Mutations in a minibinder designed against the iron-sulfur cluster insertion protein ErpA

The binder covers a surface of ErpA, an alphaproteobacterial protein, formed by the N-terminal segment, an exposed β-strand edge and the acidic loop leading into that strand. In the starting design, the second strand of the 76-residue binder pairs with this edge through backbone hydrogen bonds, while its third and fourth strands face the N-terminal segment. All structures and binding effects described here come from prediction, and none from measurement.

Target sequence: MTTQDGIIVTQDAAVRIGQIMAAEHGDPGAGRLRIVVTGGGCSGFQYHFKVDEGPEEGDIEIIVDGAKVVIDDISLQYLNGSTLRFIQNLEGSYFTLDNPNATSSCGCGTSFAV

Starting binder sequence: DIRFNYFGIFDSEEEFEEAVERAKEEFAKLAKEKGANLQIMKLKYKDDDGNYYYKAAVLLTKDGKPYAYQEFRLRN

Folding the sequences together gives this model.
Amino acid sequence: MTTQDGIIVTQDAAVRIGQIMAAEHGDPGAGRLRIVVTGGGCSGFQYHFKVDEGPEEGDIEIIVDGAKVVIDDISLQYLNGSTLRFIQNLEGSYFTLDNPNATSSCGCGTSFAV
Amino acid sequence: DIRFNYFGIFDSEEEFEEAVERAKEEFAKLAKEKGANLQIMKLKYKDDDGNYYYKAAVLLTKDGKPYAYQEFRLRN
């Protein structure tokens, strides 16, 4: 069964979000990681990560171990069923979305097509 | 394995919040017992008729896959 009303946030992603919010707000639970889908990019859509204050009307808010993610209803239509991961390797550390609905991705890692 | 799907609609914000908190506690215990991750989801939305709904859900995942799910709605 897949969840139709959100994304899965991995433990590694939740830990990193808490670290970011502790640095930004002094409290790992005080802010939100907002994920936004916009038009553009190599494959027609992009997603972006930013720090935000809280959910707005129509947003889904996802909470894992006190870490919080928000997604607006339009962006969720493209991301529903995705998994938010945090990747750490020799080239860097970054969030990524593993989106089973994507039909292609750009080499930059932030673009997709549906 | 999906343990169950549960869907409750509440007319009282107090009863809605109590049900959500009970589910969070029960799912937290189950998550610890099974080595699963607990995820809470919250949403406020407006339907085509202009009615507001508050929706909450508790989700357990294991190995990146859904394991158990419970959903609640507050009717306004």

Each candidate is made from the working design, the best one so far, and compared with it. Mutations are always in the binder, and ErpA residues are marked as the target's.

The first candidate changes Lys46 to Arg on the second strand, where the lysine has no stable contact with the target. The predicted effect is strongly positive, and this becomes the working design. Arg46 forms a salt bridge with target Glu57, plausibly because its longer reach and broad guanidinium group suit that carboxylate. Other contacts adjust too: binder Ile40, Leu43 and Pro66 gain packing, while binder Lys55 loses a salt bridge to target Asp5.

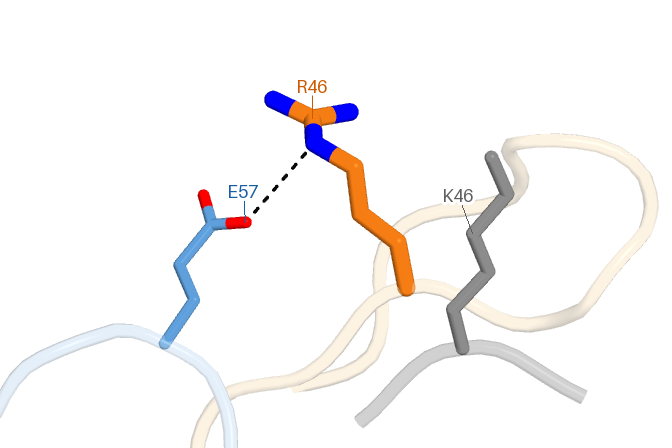
Lys46 to Arg beside target Glu57, with the old side chain in gray, the new one in orange and target residues in blue. The close-ups each come from a single predicted structure, whose polar contacts are dashed; only those that persist from model to model count as bonds in the text.

Ile40 to Leu is next combined with Lys42 to Arg. Both original residues pack against target Ile63, and their backbones hydrogen-bond to target Ile63 and Glu61, respectively. The candidate is predicted to bind worse and is set aside. The backbone bonds survive, but Arg42 leaves target Ile63, and binder Met41 and Leu43 also lose packing. A looser fit along the strand may be responsible, though neither mutation can be singled out.

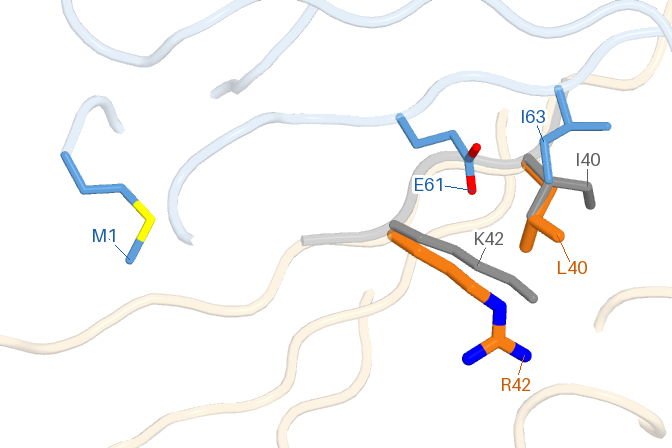
Lys42 to Arg and Ile40 to Leu, with target Met1, Glu61 and Ile63.

Another pair, Arg46 to Lys and Pro66 to Leu, replaces the partner of target Glu57 and a fourth-strand proline resting on target Thr3. The calculation strongly disfavors it, and it is dropped. No reliable binding arrangement emerges. Restoring the lysine undoes the earlier gain and could account for the decline by itself, so the effect of Leu66 is unresolved.

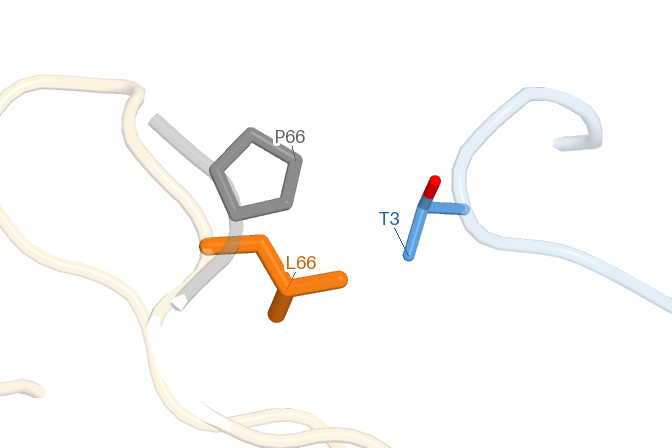
Pro66 to Leu near target Thr3, with the variant laid onto the earlier design's pose.

Tyr52 to Arg alters a third-strand residue that only grazes target Glu57. Predicted binding is essentially unchanged, and the working design stays. Despite the nearby acid, Arg52 finds no lasting partner. The binder shifts, trading some contacts for others with no apparent net benefit.

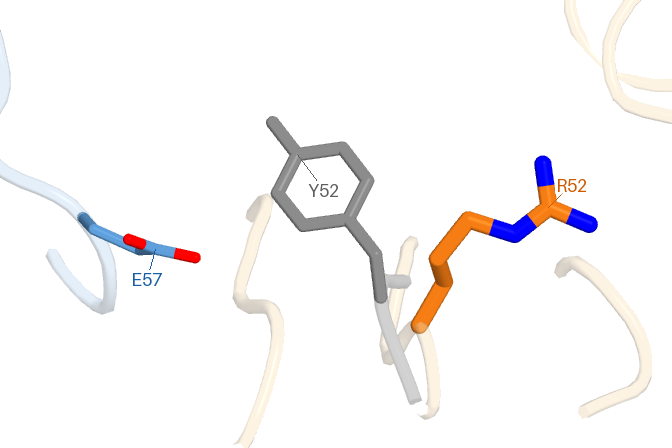
Tyr52 to Arg, with target Glu57.

On the same strand, Lys55 to Asp reverses the charge of a residue in marginal contact with target Met1. This is predicted to destabilize the complex severely and is not kept. The binder's placement becomes too uncertain to read contacts from. Since Lys55 pairs with target Asp5 in some other models, repulsion between the aspartates is a reasonable inference.

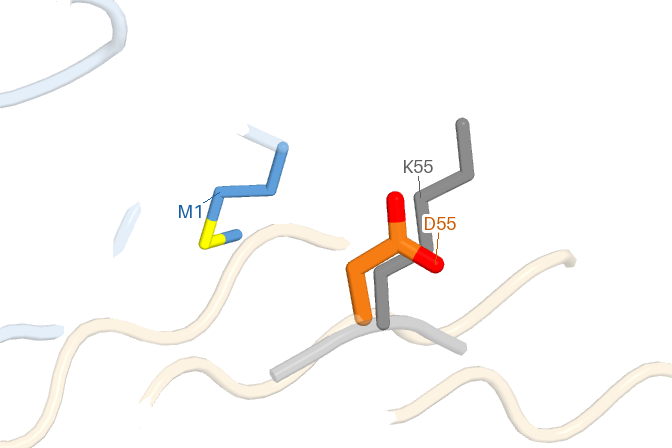
Lys55 to Asp near target Met1, with the variant laid onto the earlier design's pose.

Asn37 to Leu and Leu43 to Arg are made together on the second strand. The asparagine lies against target Gln11, and the original leucine against target Met1 and Gly58. This candidate is predicted to bind better and becomes the working design. In a shifted pose, Leu37 packs on target Thr10, Gln11 and Val64. Arg43 forms a salt bridge with target Asp5, hydrogen-bonds to the backbone of target Gly58 and lies along target Ile60, while binder Lys55 regains target Asp5. Nonpolar packing at one end of the strand and charge pairing at the other both seem suitable, but their contributions cannot be separated.

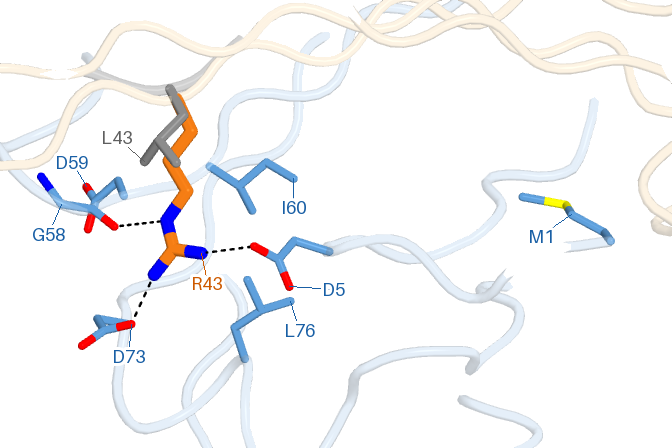
Leu43 to Arg, with surrounding target residues including Asp5, Gly58, Asp59 and Ile60.

Lys44 to Arg modifies a residue whose backbone hydrogen-bonds to target Gly58. The predicted effect is neutral, so the lysine stays. Arg44 merely brushes target Glu57 through Asp59, and both the backbone bond and the salt bridge from binder Arg46 disappear. The contacts do not explain why these losses are tolerated.

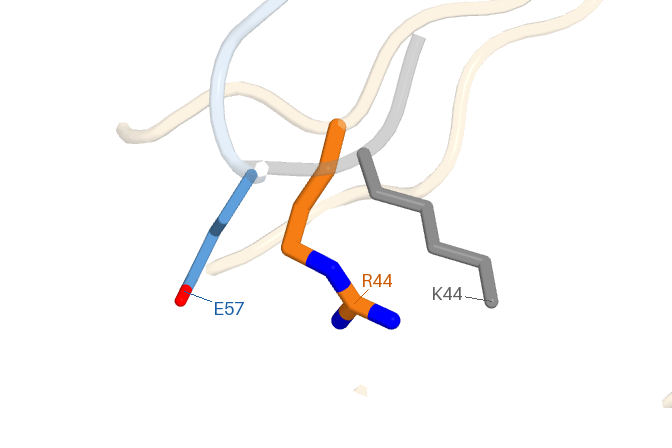
Lys44 to Arg, with target Glu57.

Tyr52 to Phe removes the hydroxyl from the ring that skims target Glu57. The calculation shows no real preference, and the tyrosine is retained. Phe52 makes the same faint contact. Together with the arginine result, this suggests that the position contributes little.

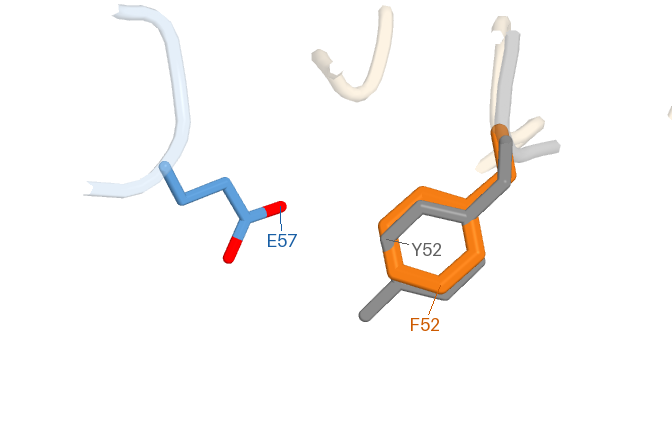
Tyr52 to Phe, with target Glu57.

Leu37 to Trp enlarges the side chain packed on target Thr10, Gln11 and Val64. The mutation is predicted to impair binding and is discarded. Trp37 keeps target Gln11 and Val64 and reaches target Asp65, but loses target Thr10. The rigid indole probably fits this patch less closely than leucine.

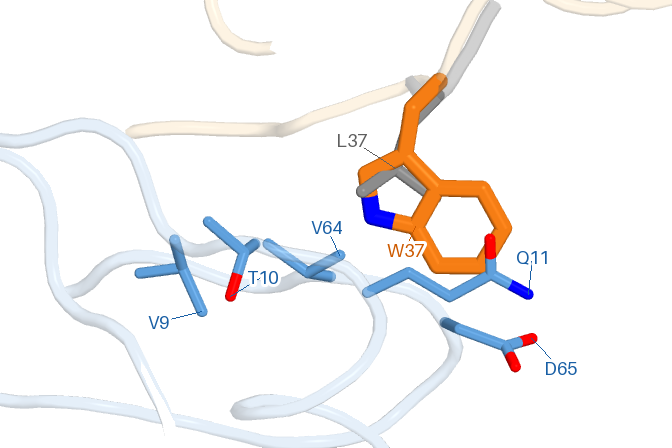
Leu37 to Trp, with target Val9, Thr10, Gln11, Val64 and Asp65.

On the fourth strand, Tyr69 to Leu replaces a ring lying against target Met1 and Gln4. The candidate is predicted to bind about as well and is not adopted. Leu69 holds only target Gln4, and binder Pro66 also loses target Met1. Packing on the target's first residue thus appears dispensable here, perhaps because chain ends tend to be mobile.

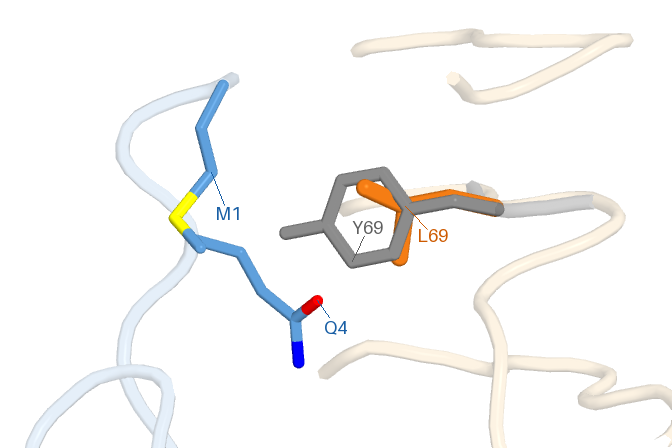
Tyr69 to Leu, with target Met1 and Gln4.

Leu59 to Ala accompanies Thr61 to Val on the third strand. The leucine lightly touches target Met1 and Ile8, and the threonine packs on target Ile8. The predicted effect is negative, leaving the working design in place. Ala59 has no persistent contact, Val61 scarcely reaches target Ile8, and binder Pro66 loses target Met1 and Ile8. Poorer coverage of that isoleucine is a likely cause, although either mutation could be responsible.

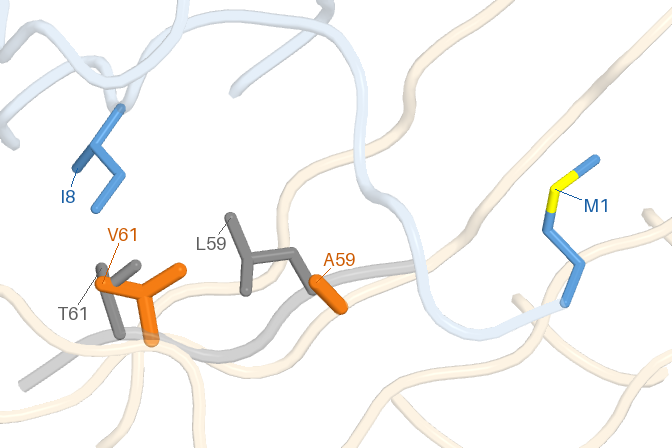
Leu59 to Ala and Thr61 to Val, with target Met1 and Ile8.

Arg3 to Phe changes a loop residue near the binder's N terminus that has no regular contact with the target. Predicted binding hardly moves, and the arginine remains. The ring likewise finds nothing to rest on consistently.

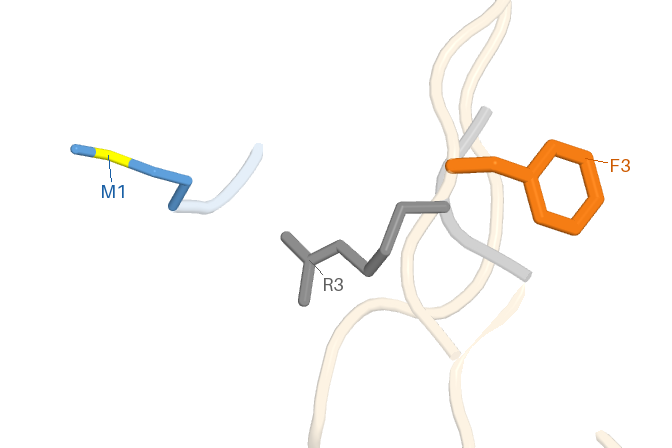
Arg3 to Phe, with target Met1.

Glu71 to Asp shortens a fourth-strand side chain that lacks a stable target partner. It is neither favored nor disfavored by the calculation and is not carried forward. Asp71 just reaches target Thr3, while binder Pro66 and Tyr69 lose some packing on the target's N-terminal segment. With the charge conserved, the difference in length seems unimportant.

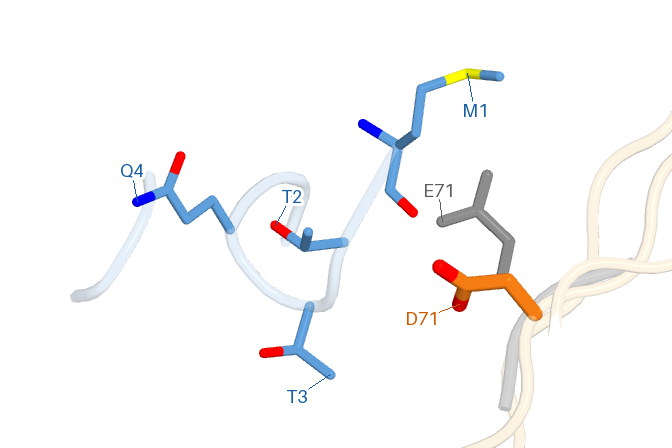
Glu71 to Asp, with target Met1, Thr2, Thr3 and Gln4.

Leu38 to Val trims a second-strand residue at the fringe of target Ile63 and Val64. The predicted stability of the complex is much the same, so the leucine stays. Val38 is equally peripheral, which probably explains the indifference.

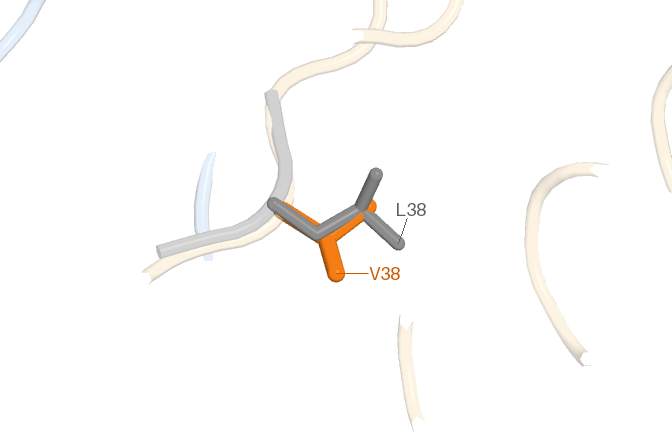
Leu38 to Val, with no target residue close enough to be drawn.

Leu37 to Arg puts a charge in place of the leucine covering target Thr10, Gln11 and Val64. The calculation disfavors this candidate, and it is set aside. Arg37 packs on target Gln11 and Val64, hydrogen-bonds to the former and forms a salt bridge with target Asp65. Like tryptophan, however, it loses target Thr10, suggesting that compact packing is worth more here than added polar bonds.

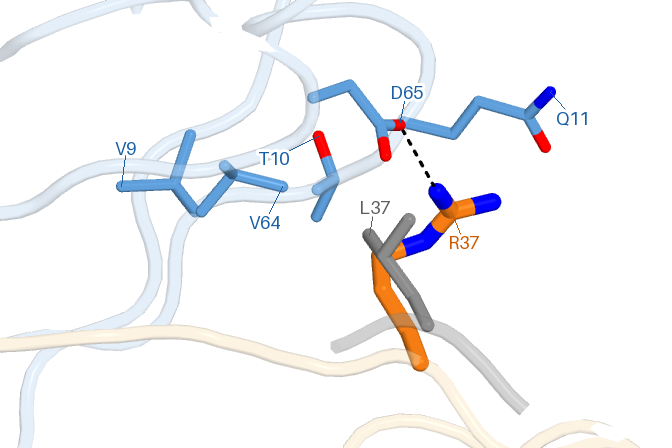
Leu37 to Arg, with target Val9, Thr10, Gln11, Val64 and Asp65.

Gln39 to Asn is paired with Arg43 to His. The glutamine hydrogen-bonds to the backbone of target Ile7 and Val9 and packs on target Ile62 and Val64, while the arginine engages target Asp5, Gly58 and Ile60. The pair is predicted to impair binding greatly and is not kept. Asn39 retains only target Val9 and Val64, and His43 keeps target Gly58 and Ile60 but loses the salt bridge. Both replacements are shorter and histidine is mostly uncharged, so lost reach and lost charge may each contribute.

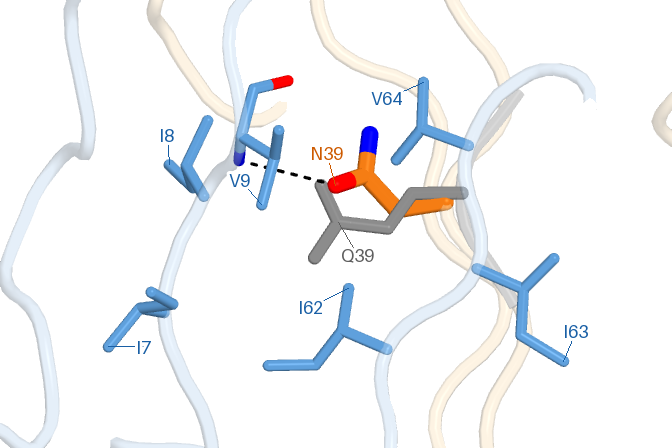
Gln39 to Asn, with target Ile7, Ile8, Val9, Ile62, Ile63 and Val64.

Arg3 to Ile places a branched side chain at the loop position where arginine has no lasting target contact. There is no appreciable predicted effect, and the working design is unchanged. Ile3 also stays unengaged, consistent with a site outside the interface.

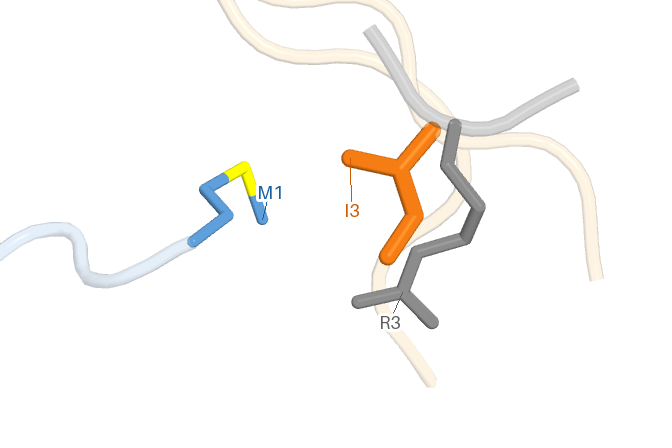
Arg3 to Ile, with target Met1.

Glu71 to Lys reverses the charge of the fourth-strand glutamate, which has no partner on the target. The mutation is predicted to improve binding and joins the working design. Lys71 hydrogen-bonds to the backbone of target Thr3, and binder Met41 gains packing on target Gly6. Unlike glutamate or aspartate, lysine can donate a side-chain hydrogen bond to a carbonyl, and its charge may suit this acidic target. The gain comes even though binder Arg43 and Lys55 lose their salt bridges to target Asp5, and binder Tyr69 leaves target Gln4.

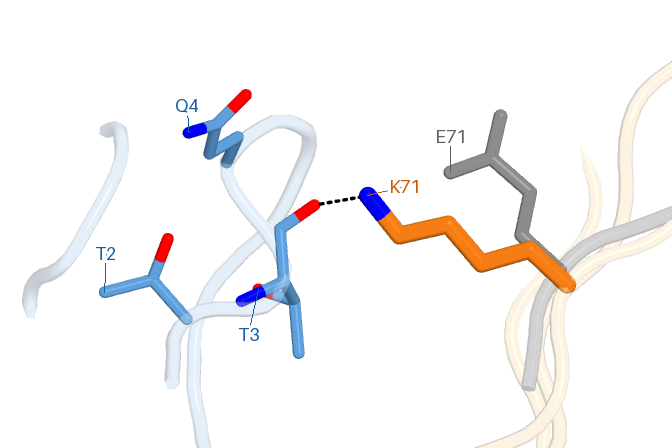
Glu71 to Lys, with target Thr2, Thr3 and Gln4.

Gly64 to Leu adds a side chain in a binder loop that passes close to target Ile8, Thr10 and Thr83. The candidate is predicted to bind worse and is discarded. Leu64 packs on target Thr10, but binder Met41 loses target Gly6 and binder Arg43 loses packing on target Asp59. The added bulk may disturb the binder's seating, or the loop may need glycine's conformational freedom.

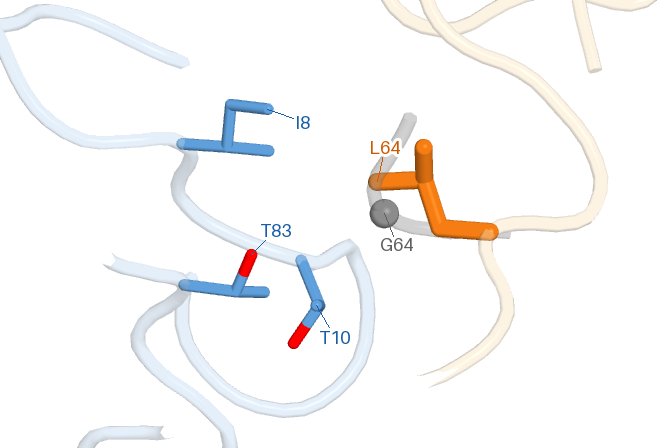
Gly64 to Leu, with target Ile8, Thr10 and Thr83.

The best design overall carries Asn37 to Leu, Leu43 to Arg, Lys46 to Arg and Glu71 to Lys. It is predicted to bind far better than the starting design, with a confidently modelled interface.

Final binder sequence: DIRFNYFGIFDSEEEFEEAVERAKEEFAKLAKEKGALLQIMKRKYRDDDGNYYYKAAVLLTKDGKPYAYQKFRLRN

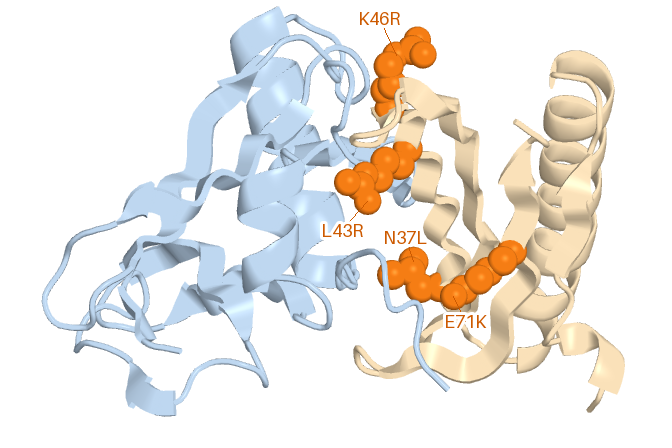
The final complex, with the target in pale blue, the binder in pale orange and side chains that differ from the start as orange spheres.

On this target, the predictions favor a strand whose backbone at binder positions 40, 42 and 44 pairs with target Ile63, Glu61 and Gly58. Along it, they favor a compact nonpolar Leu37 on target Thr10, Gln11 and Val64, and retain Met41 against target Gly6, Ile60 and Ile62. Long hydrogen-bonding side chains appear suited to positions 39 and 43, although neither is tested alone: Gln39 reaches the backbone of target Ile7 and Val9, and Arg43 binds that of target Gly58 while packing on target Asp59, Ile60 and Leu76. Binder Thr61 and Pro66 cover target Ile8, and Lys71 reaches the backbone of target Thr3. Arginine is favored over lysine at position 46, though its salt bridge is not a steady feature of the final model.

The calculations argue against aspartate at binder position 55, tryptophan or arginine at 37, leucine at 64, and shortening 39 and 43 together. The paired mutations at 40 and 42 and at 59 and 61 are also disfavored, whereas the substitutions tried at 3, 38, 44, 52 and 69 make little predicted difference. Positive charge is favored at particular sites, and an added salt bridge does not by itself ensure better predicted binding.